The target, a CoA-binding protein from Oligoflexus: MPQANDLMVILGLSDDPRRYSHMAMDLLRKHGYENIIGVHPDLKDVDGVKVVPRLEDVPARPHTLTVYVNPRRLEPMIPGILKLNPQRIILNPGAENDRLIEVAQEKGIEVEEACTLVLLRTRQF

The starting design, a minibinder of 93 residues: DKFLKKILKKYPKKQFKEIEENYEVIPILVSQFSENENQEPSEKSLKRETKKLFKTNPLLKEMMKEYLKSEEGKKEVSKKIKKKLEKILKEAN

Co-folded model of the target and the binder:
């Protein structure tokens, strides 16, 4: 189970509160996870959460990378994801990519195809 | 909400927190199936993970069964999504 200060990275964090990536940020904060960084090409901040434009701008190894970008956008990011080397990747519905699953597992990165909100609500995060 | 009130009357108070958390999961699952309808990799993954969830969370499974039969569920869940969820519920027995 992740610790409160473990780094959580939201790939595709949105500033629209109706998007699941934004709701995931909110719910992570409500569950006491305070160390959150978003990744989005055009945003700098979402409700006080720092946003960086690219995965290489994430300053430390995350515990969890939760993914909200479609598989086509995800494909060119795979080398950067492997370099970032998170302990776990969550592929939310609509973000599934078989190649990422294969190569991440070969590197020893845990990969989960699951909804982050459901994991948090059911205490399986 | 009339559905949540009905469920809370059915179970002891020590389960109320779990019931309230499960109640918030139900619309997320419904929305996920709606948003990923006919997107083969995502829909397949959703079916697999939802079945696993129902097997490991019997209270959520029973709540979803009751929700789909309720006035709220009939109003909020399309016929197609109801059929998909009912099949998953049956397979998770």
């Amino acid at each position: 189970m992740p610790q409160a200060n473990d780094l959580m990275v939201i790939l595709g964090l949105s500033d629209d509160p109706r998007r699941y990536s934004h709701m995931a940020m909110d719910l992570l904060r409500k569950h006491g996870y305070e160390n959150i960084i978003g990744v989005h090409p055009d945003l700098k901040d979402v409700d006080g959460v720092k946003v960086v434009p690219r995965l290489e701008d994430v300053p430390a190894r995350p515990h969890t990378l939760t993914v909200y970008v479609n598989p086509r956008r995800l494909e060119p990011m795979i080398p950067g994801i492997l370099k970032l080397n998170p302990q776990r990747i969550i592929l939310n519905p609509g973000a599934e990519n078989d190649r990422l699953i294969e190569v991440a597992q070969e590197k020893g990165i845990e990969v989960e195809e699951a909804c982050t909100l459901v994991l948090l609500r059911t205490r399986q995060f | 909400d009339k559905f949540l009130k009905k469920i809370l009357k059915k179970y002891p108070k020590k389960q109320f927190k779990e019931i309230e958390e499960n109640y918030e999961v139900i619309p997320i699952l419904v929305s996920q199936f709606s948003e990923n309808e006919n997107q083969e990799p995502s829909e397949k993954s959703l079916k697999r993970e939802t079945k696993k969830l129902f097997k490991t969370n019997p209270l959520l499974k029973e709540m979803m069964k009751e929700y789909l039969k309720s006035e709220e569920g009939k109003k909020e869940v399309s016929k197609k999504i109801k059929k998909k969820l009912e099949k998953i519920l049956k397979e998770a027995n």

The site on the target combined helical residues (Y20, D98, L117, V118, R121, T122), two strand glutamates (E112, E113) and loops that included P93, G94, E96, A114, C115, R123 and Q124. The binder met it with its second and third helices. Structures and outcomes alike were computed, so every gain or loss of binding described here is a prediction and not a measurement. Each mutant was made from the best design so far, the incumbent, and compared with it.

## Mutant 1: L46K

The verdict on L46K was a large loss in predicted affinity. L46, on binder helix 3, had rested against target P93, and with lysine there the binder could no longer be placed reliably. A proline ring offers a nonpolar face and nothing to balance a charge, which probably made it a poor partner for lysine.

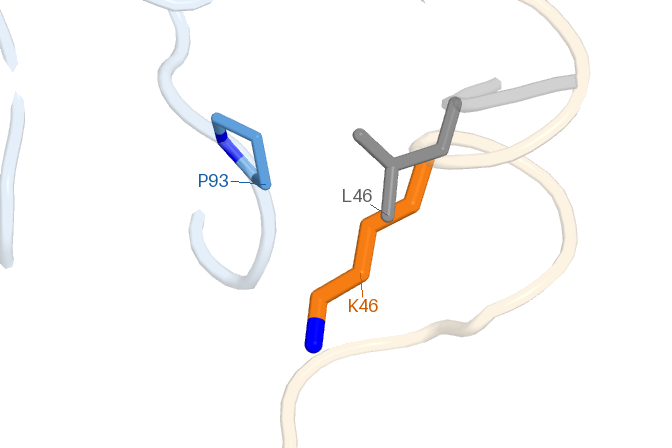
L46K beside target P93, with the old side chain in gray, the new one in orange and target residues in blue. Only one of the repeated predictions is pictured each time, with dashes for its possible hydrogen bonds; the text goes by what most predictions agree on, which may be fewer bonds.

## Mutant 2: K17M and E21H

In terms of predicted binding, K17M with E21H was a long step backward from the incumbent. On binder helix 2, K17 had lain near the like charge of target R123, while E21 had formed a salt bridge with target R121. The double mutant had no dependable binding geometry. Losing the acid was a plausible cause, but the two changes could not be judged separately here.

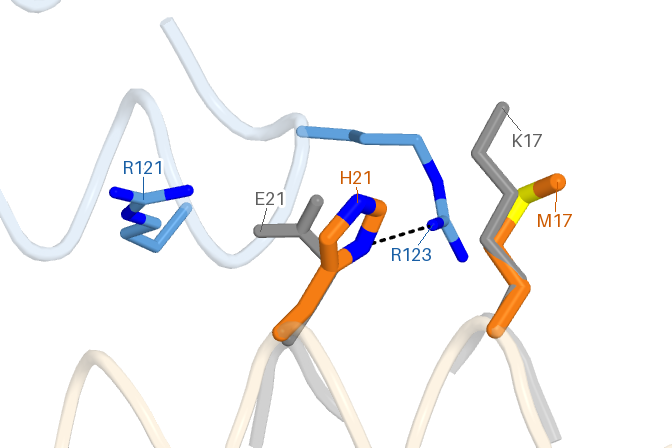
K17M and E21H with target R121 and R123.

## Mutant 3: E21N

Introducing E21N into the binder sharply decreased its computed affinity. The shorter, neutral asparagine only grazed target R121, where glutamate had made a salt bridge, and binder I28 lost contact with target V118. Binder K17 was no longer close to target R123, but that relief did not compensate. Both mutants lacking E21 had fared badly, suggesting that this arginine-rich edge favored an acid at position 21.

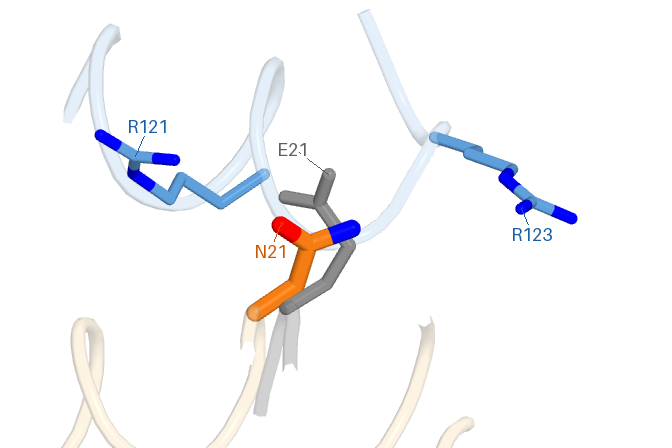
E21N with target R121 and R123.

## Mutant 4: P41K

Put simply, P41K was predicted to make the binder stick more tightly, and this mutant became the incumbent. The proline, on binder helix 3, had scarcely reached target E96. Lysine extended to target D98 and formed a salt bridge, while binder E49 gained packing and a backbone hydrogen bond with target C115. Unlike position 46, this position offered lysine an acidic partner, which probably contributed to the gain.

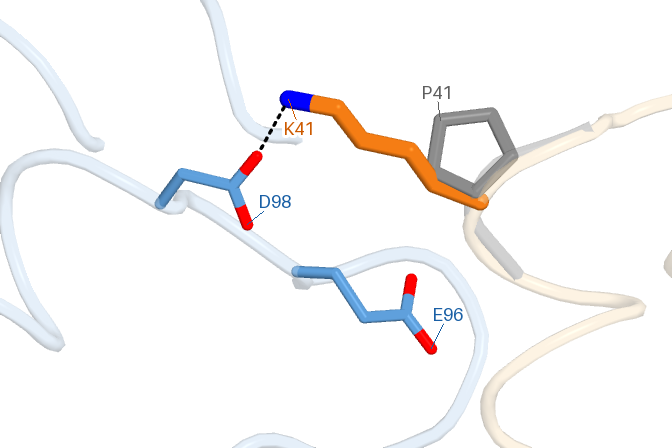
P41K with target E96 and D98.

## Mutant 5: Q32D

The Q32D mutant looked like a worse binder than the incumbent in the model. Q32, on binder helix 2, had lain against target Y20 and P93; aspartate met target C115 instead. Binder E49 lost its hydrogen bond to the backbone of that cysteine, although binder N36 gained one to the backbone of target G94. A short, charged side chain seemed ill suited to these uncharged surroundings.

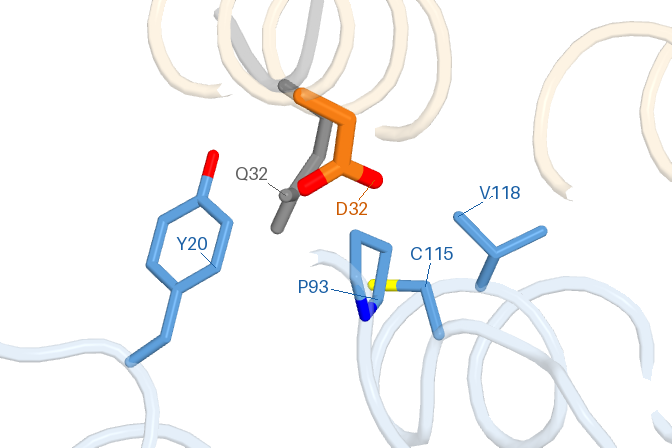
Q32D with target Y20, P93, C115 and V118.

## Mutant 6: T56Y

For T56Y, the prediction was no real difference in affinity, and threonine was retained. T56, on binder helix 3, had only brushed target Q124, and tyrosine found no lasting partner. Elsewhere, binder E21 switched its salt bridge from target R123, its partner in the incumbent, to R121. The larger side chain apparently added nothing at this margin of the interface.

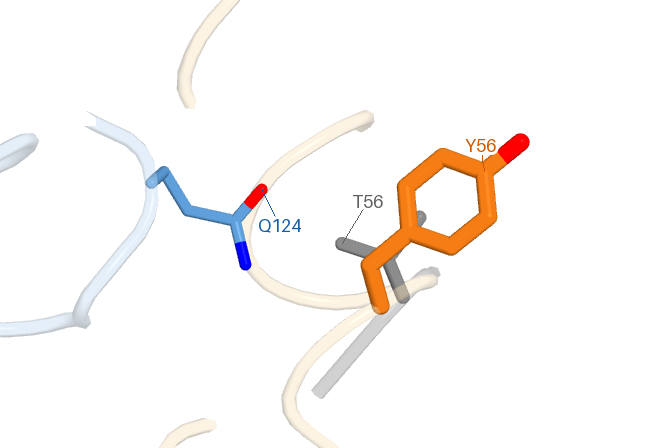
T56Y with target Q124.

## Mutant 7: E49L

In computed binding, E49L was neither a gain nor a loss, and it was not kept. Leucine preserved the packing of this helix 3 position against target A114 and C115, but gave up the hydrogen bond to the C115 backbone. Either that bond was worth little, or its loss was offset by removing an acid from the neighborhood of target E112 and E113.

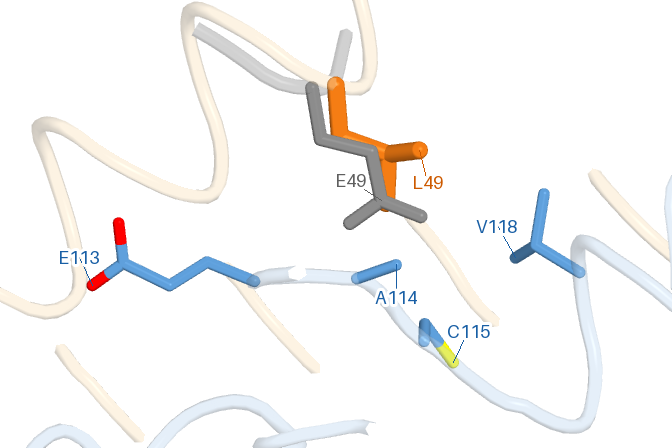
E49L with target E113, A114, C115 and V118.

## Mutant 8: N36F

Introducing N36F increased the binder's predicted affinity, and the change joined P41K in the incumbent. The asparagine, on binder helix 2, had touched target P93; phenylalanine covered both P93 and G94. A flat aromatic ring can lie closely over a proline and the exposed backbone of a glycine, a likely source of the gain. Binder E21 also moved its salt bridge from target R123 to R121, and binder E49 lost its hydrogen bond to target C115.

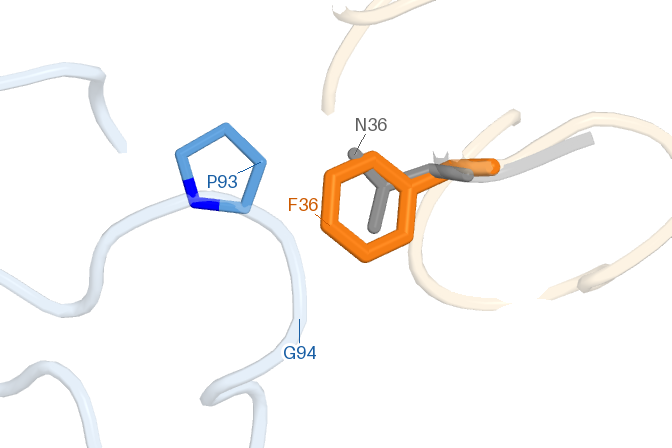
N36F with target P93 and G94.

## Mutant 9: E24D

E24D was expected to make the binder hold the target less tightly. E24, on binder helix 2, had packed against target R121, and aspartate kept that contact while adding a salt bridge. Binder E21, however, gave up R121 for target R123. The new ion pair thus replaced an existing one at that arginine. The contacts did not fully explain the loss, but an added salt bridge was evidently no guarantee of improvement.

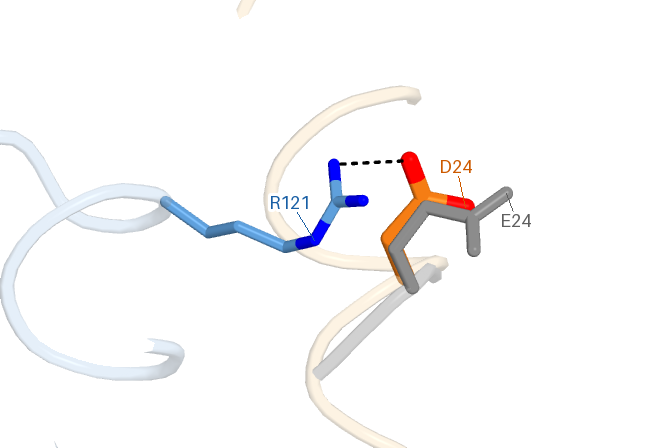
E24D with target R121.

## Mutant 10: E24L and E49Q

The mutant combining E24L and E49Q was modelled as a better binder than the incumbent, and both changes were carried forward. Binder L24 lay against target R121, whose long side chain offers nonpolar surface as well as charge. Binder Q49 removed the glutamate's unfavorable closeness to target E112, hydrogen-bonded to the backbone of target E113, and packed against E113 and A114.

Elsewhere, binder T56 gained a hydrogen bond to target Q124, and binder K17 no longer sat close to target R123. Each change made chemical sense, but neither was tested alone, so the credit belonged to the pair.

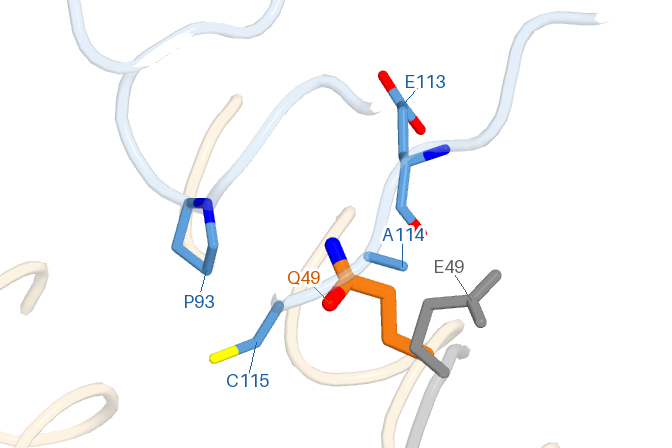
E49Q with target P93, E113, A114 and C115.

## Mutant 11: L24S and Q49S

The verdict on L24S with Q49S was a loss in predicted affinity. Binder S24 still touched target R121 and even hydrogen-bonded to it, but binder E21 left that arginine for target R123. Binder S49 hardly reached target E113 and A114, and the backbone hydrogen bond disappeared. Serine was probably too small at one position or both.

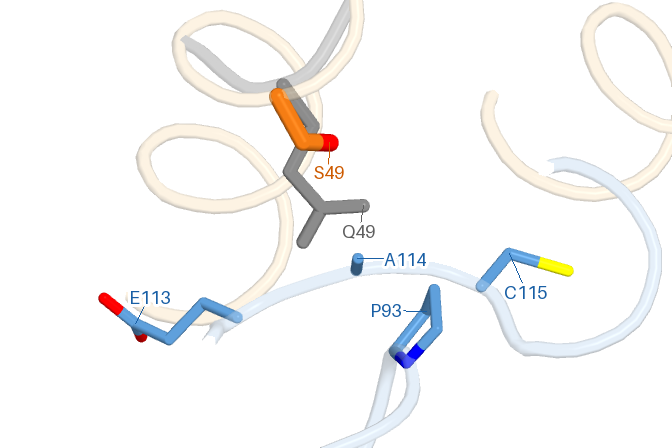
Q49S with target P93, E113, A114 and C115.

## Mutant 12: I28D

In terms of modelled binding, I28D was a large step backward. I28, on binder helix 2, had made a hydrophobic contact with target L117. Aspartate instead formed a salt bridge with target R121, which binder E21 gave up, and binder L53 lost contact with target T122. Another acid competing for the same arginine was apparently a poor exchange for nonpolar packing.

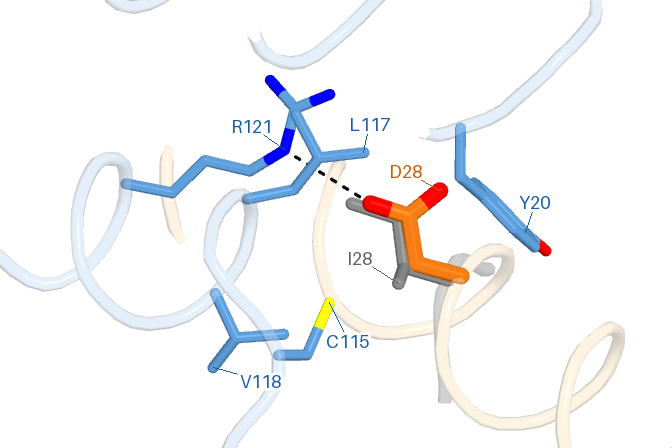
I28D with target Y20, C115, L117, V118 and R121.

## Mutant 13: E35Q

Introducing E35Q left the computed affinity essentially unchanged, and the incumbent stood. E35, on binder helix 2, had made only glancing contact with target Y20, and glutamine had no consistent partner. The charge at this position seemed to matter little to recognition.

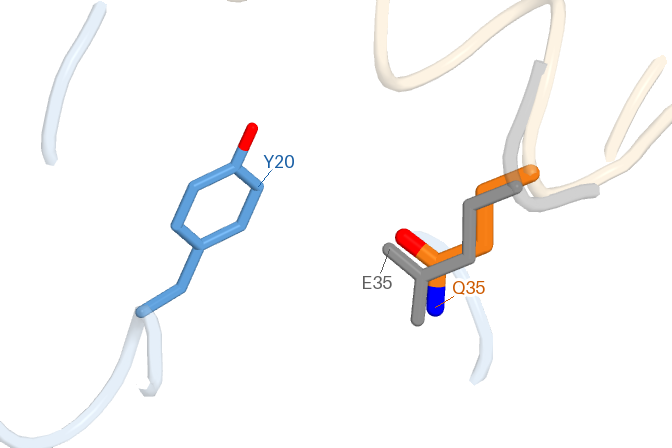
E35Q with target Y20.

## Mutant 14: E20K

With E20K, the binder was predicted to stick much as before, and the change was not kept. Neither side chain at this helix 2 position made sustained contact with the target. Although binder K17 again approached target R123, even a charge reversal was tolerated, presumably because it lay outside the interface.

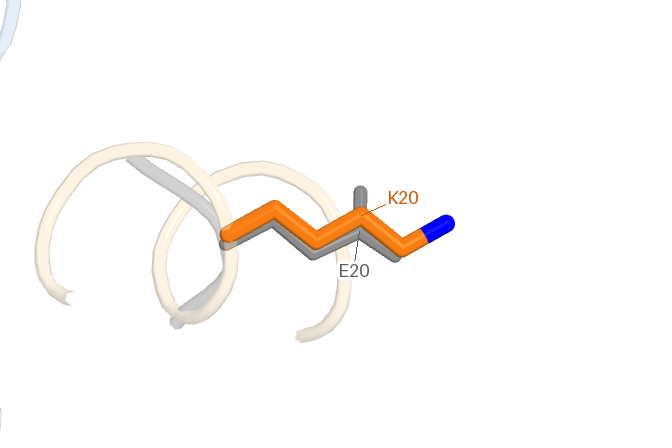
E20K on the binder, with no target residue near enough to be drawn.

## Mutant 15: S42A

The S42A mutant looked like neither a better nor a worse binder in the model, and serine stayed. S42, on binder helix 3, had hydrogen-bonded to target E96, whereas alanine merely skimmed target G94 and E96. The bond apparently contributed little, as is common when water can satisfy the same groups.

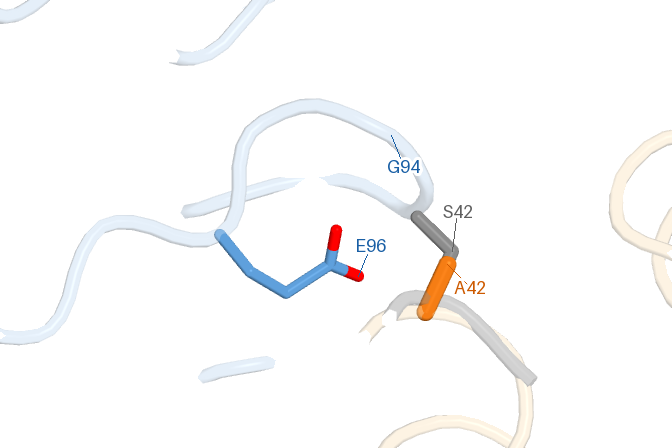
S42A with target G94 and E96.

## Mutant 16: V25W

For V25W, the prediction was a large loss in affinity. V25, on binder helix 2, had fitted against target V118 and R121. Tryptophan touched both and reached target L117 too, but the whole binder shifted. New contacts formed with target Y20 and R121, while binder L24, I28 and Q32 lost their packing against target R121, L117 and C115, respectively. The indole was probably too bulky for the space that valine had filled.

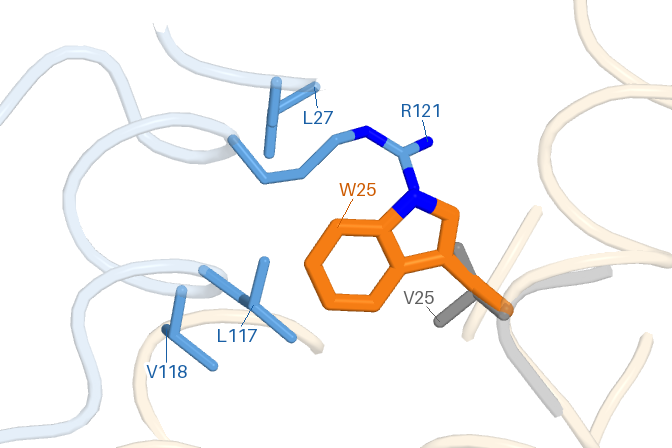
V25W with target L27, L117, V118 and R121, the old binder laid onto the new pose.

## Mutant 17: S42Y

In predicted binding, S42Y was neither an advance nor a setback, and it was not adopted. Tyrosine traded the serine's hydrogen bond to target E96 for packing against target P71 and G94. Binder K41, S45 and Q49 all gained hydrogen bonds to target E96, but K41 lost its salt bridge to target D98 and Q49 its bond to the target E113 backbone. These exchanges along helix 3 seemed to cancel.

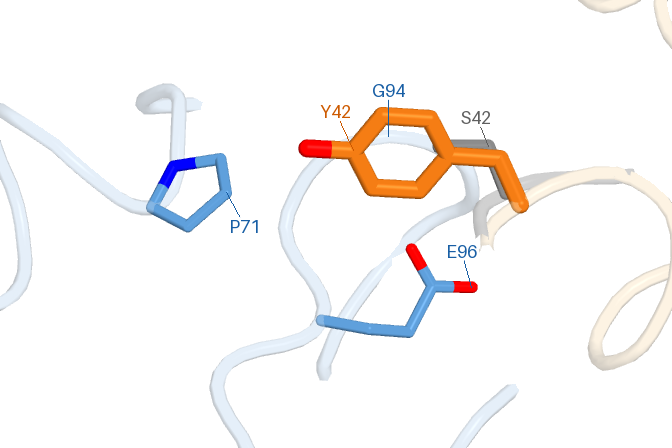
S42Y with target P71, G94 and E96.

## Mutant 18: N22T and S42Y

Introducing N22T together with S42Y decreased the computed affinity. N22, on binder helix 2, had been at the limit of contact with target T122, and threonine had no stable partner. Binder Y42 again lay against target P71 and G94, and binder K41 again lost target D98. This time binder L46 also lost its packing against target P93, as did binder E21 against target R121. Since S42Y alone had been neutral, the loss implicated N22T, by itself or in combination, although its own contacts offered little explanation.

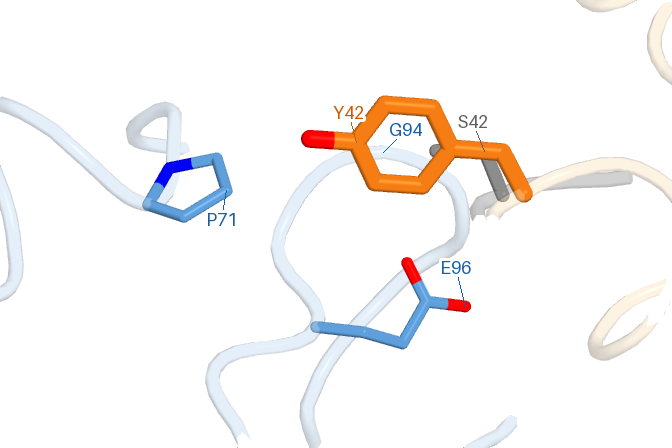
S42Y in the double mutant, with target P71, G94 and E96.

## The final design

The best design carried E24L, N36F, P41K and E49Q. It was predicted to bind far better than the starting design, and its interface was modelled with confidence.

Its sequence: DKFLKKILKKYPKKQFKEIEENYLVIPILVSQFSEFENQEKSEKSLKRQTKKLFKTNPLLKEMMKEYLKSEEGKKEVSKKIKKKLEKILKEAN

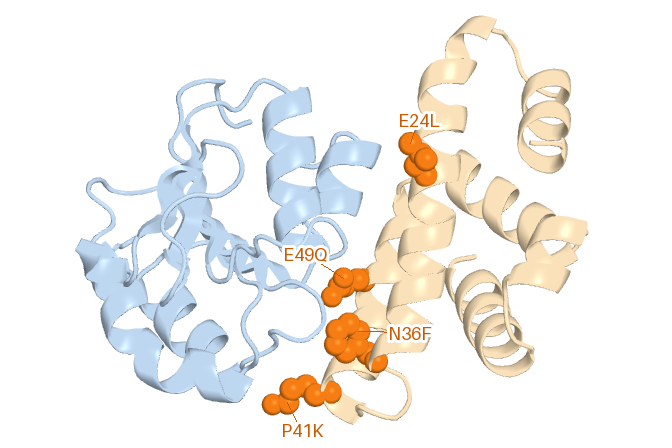
The whole final complex, with the target in pale blue, the binder in pale orange and the side chains that differ from the start as orange spheres.

The predictions favored a binder with well-fitted nonpolar side chains at the center of the interface. Binder V25, I28 and L53 covered target L117, V118 and T122, while binder L46 and an aromatic ring at position 36 covered the target loop at P93 and G94. Nearby, binder position 32 did better with glutamine than with aspartate.

Charge was favored where it met a complementary partner: an acid at binder position 21 for target R121, and a lysine at 41 for target D98. Leucine at binder position 24, against target R121, and glutamine at 49, beside the target's acidic strand, were favored as a pair. Binder positions 20, 35, 42 and 56 tolerated the single changes tried without benefiting from them.

The predictions argued against removing the binder's acid at 21, placing lysine at 46 or aspartate at 24, 28 or 32, crowding 25 with a large ring, and shrinking 24 and 49 together to serine. A new salt bridge or hydrogen bond was best judged alongside the contacts it displaced.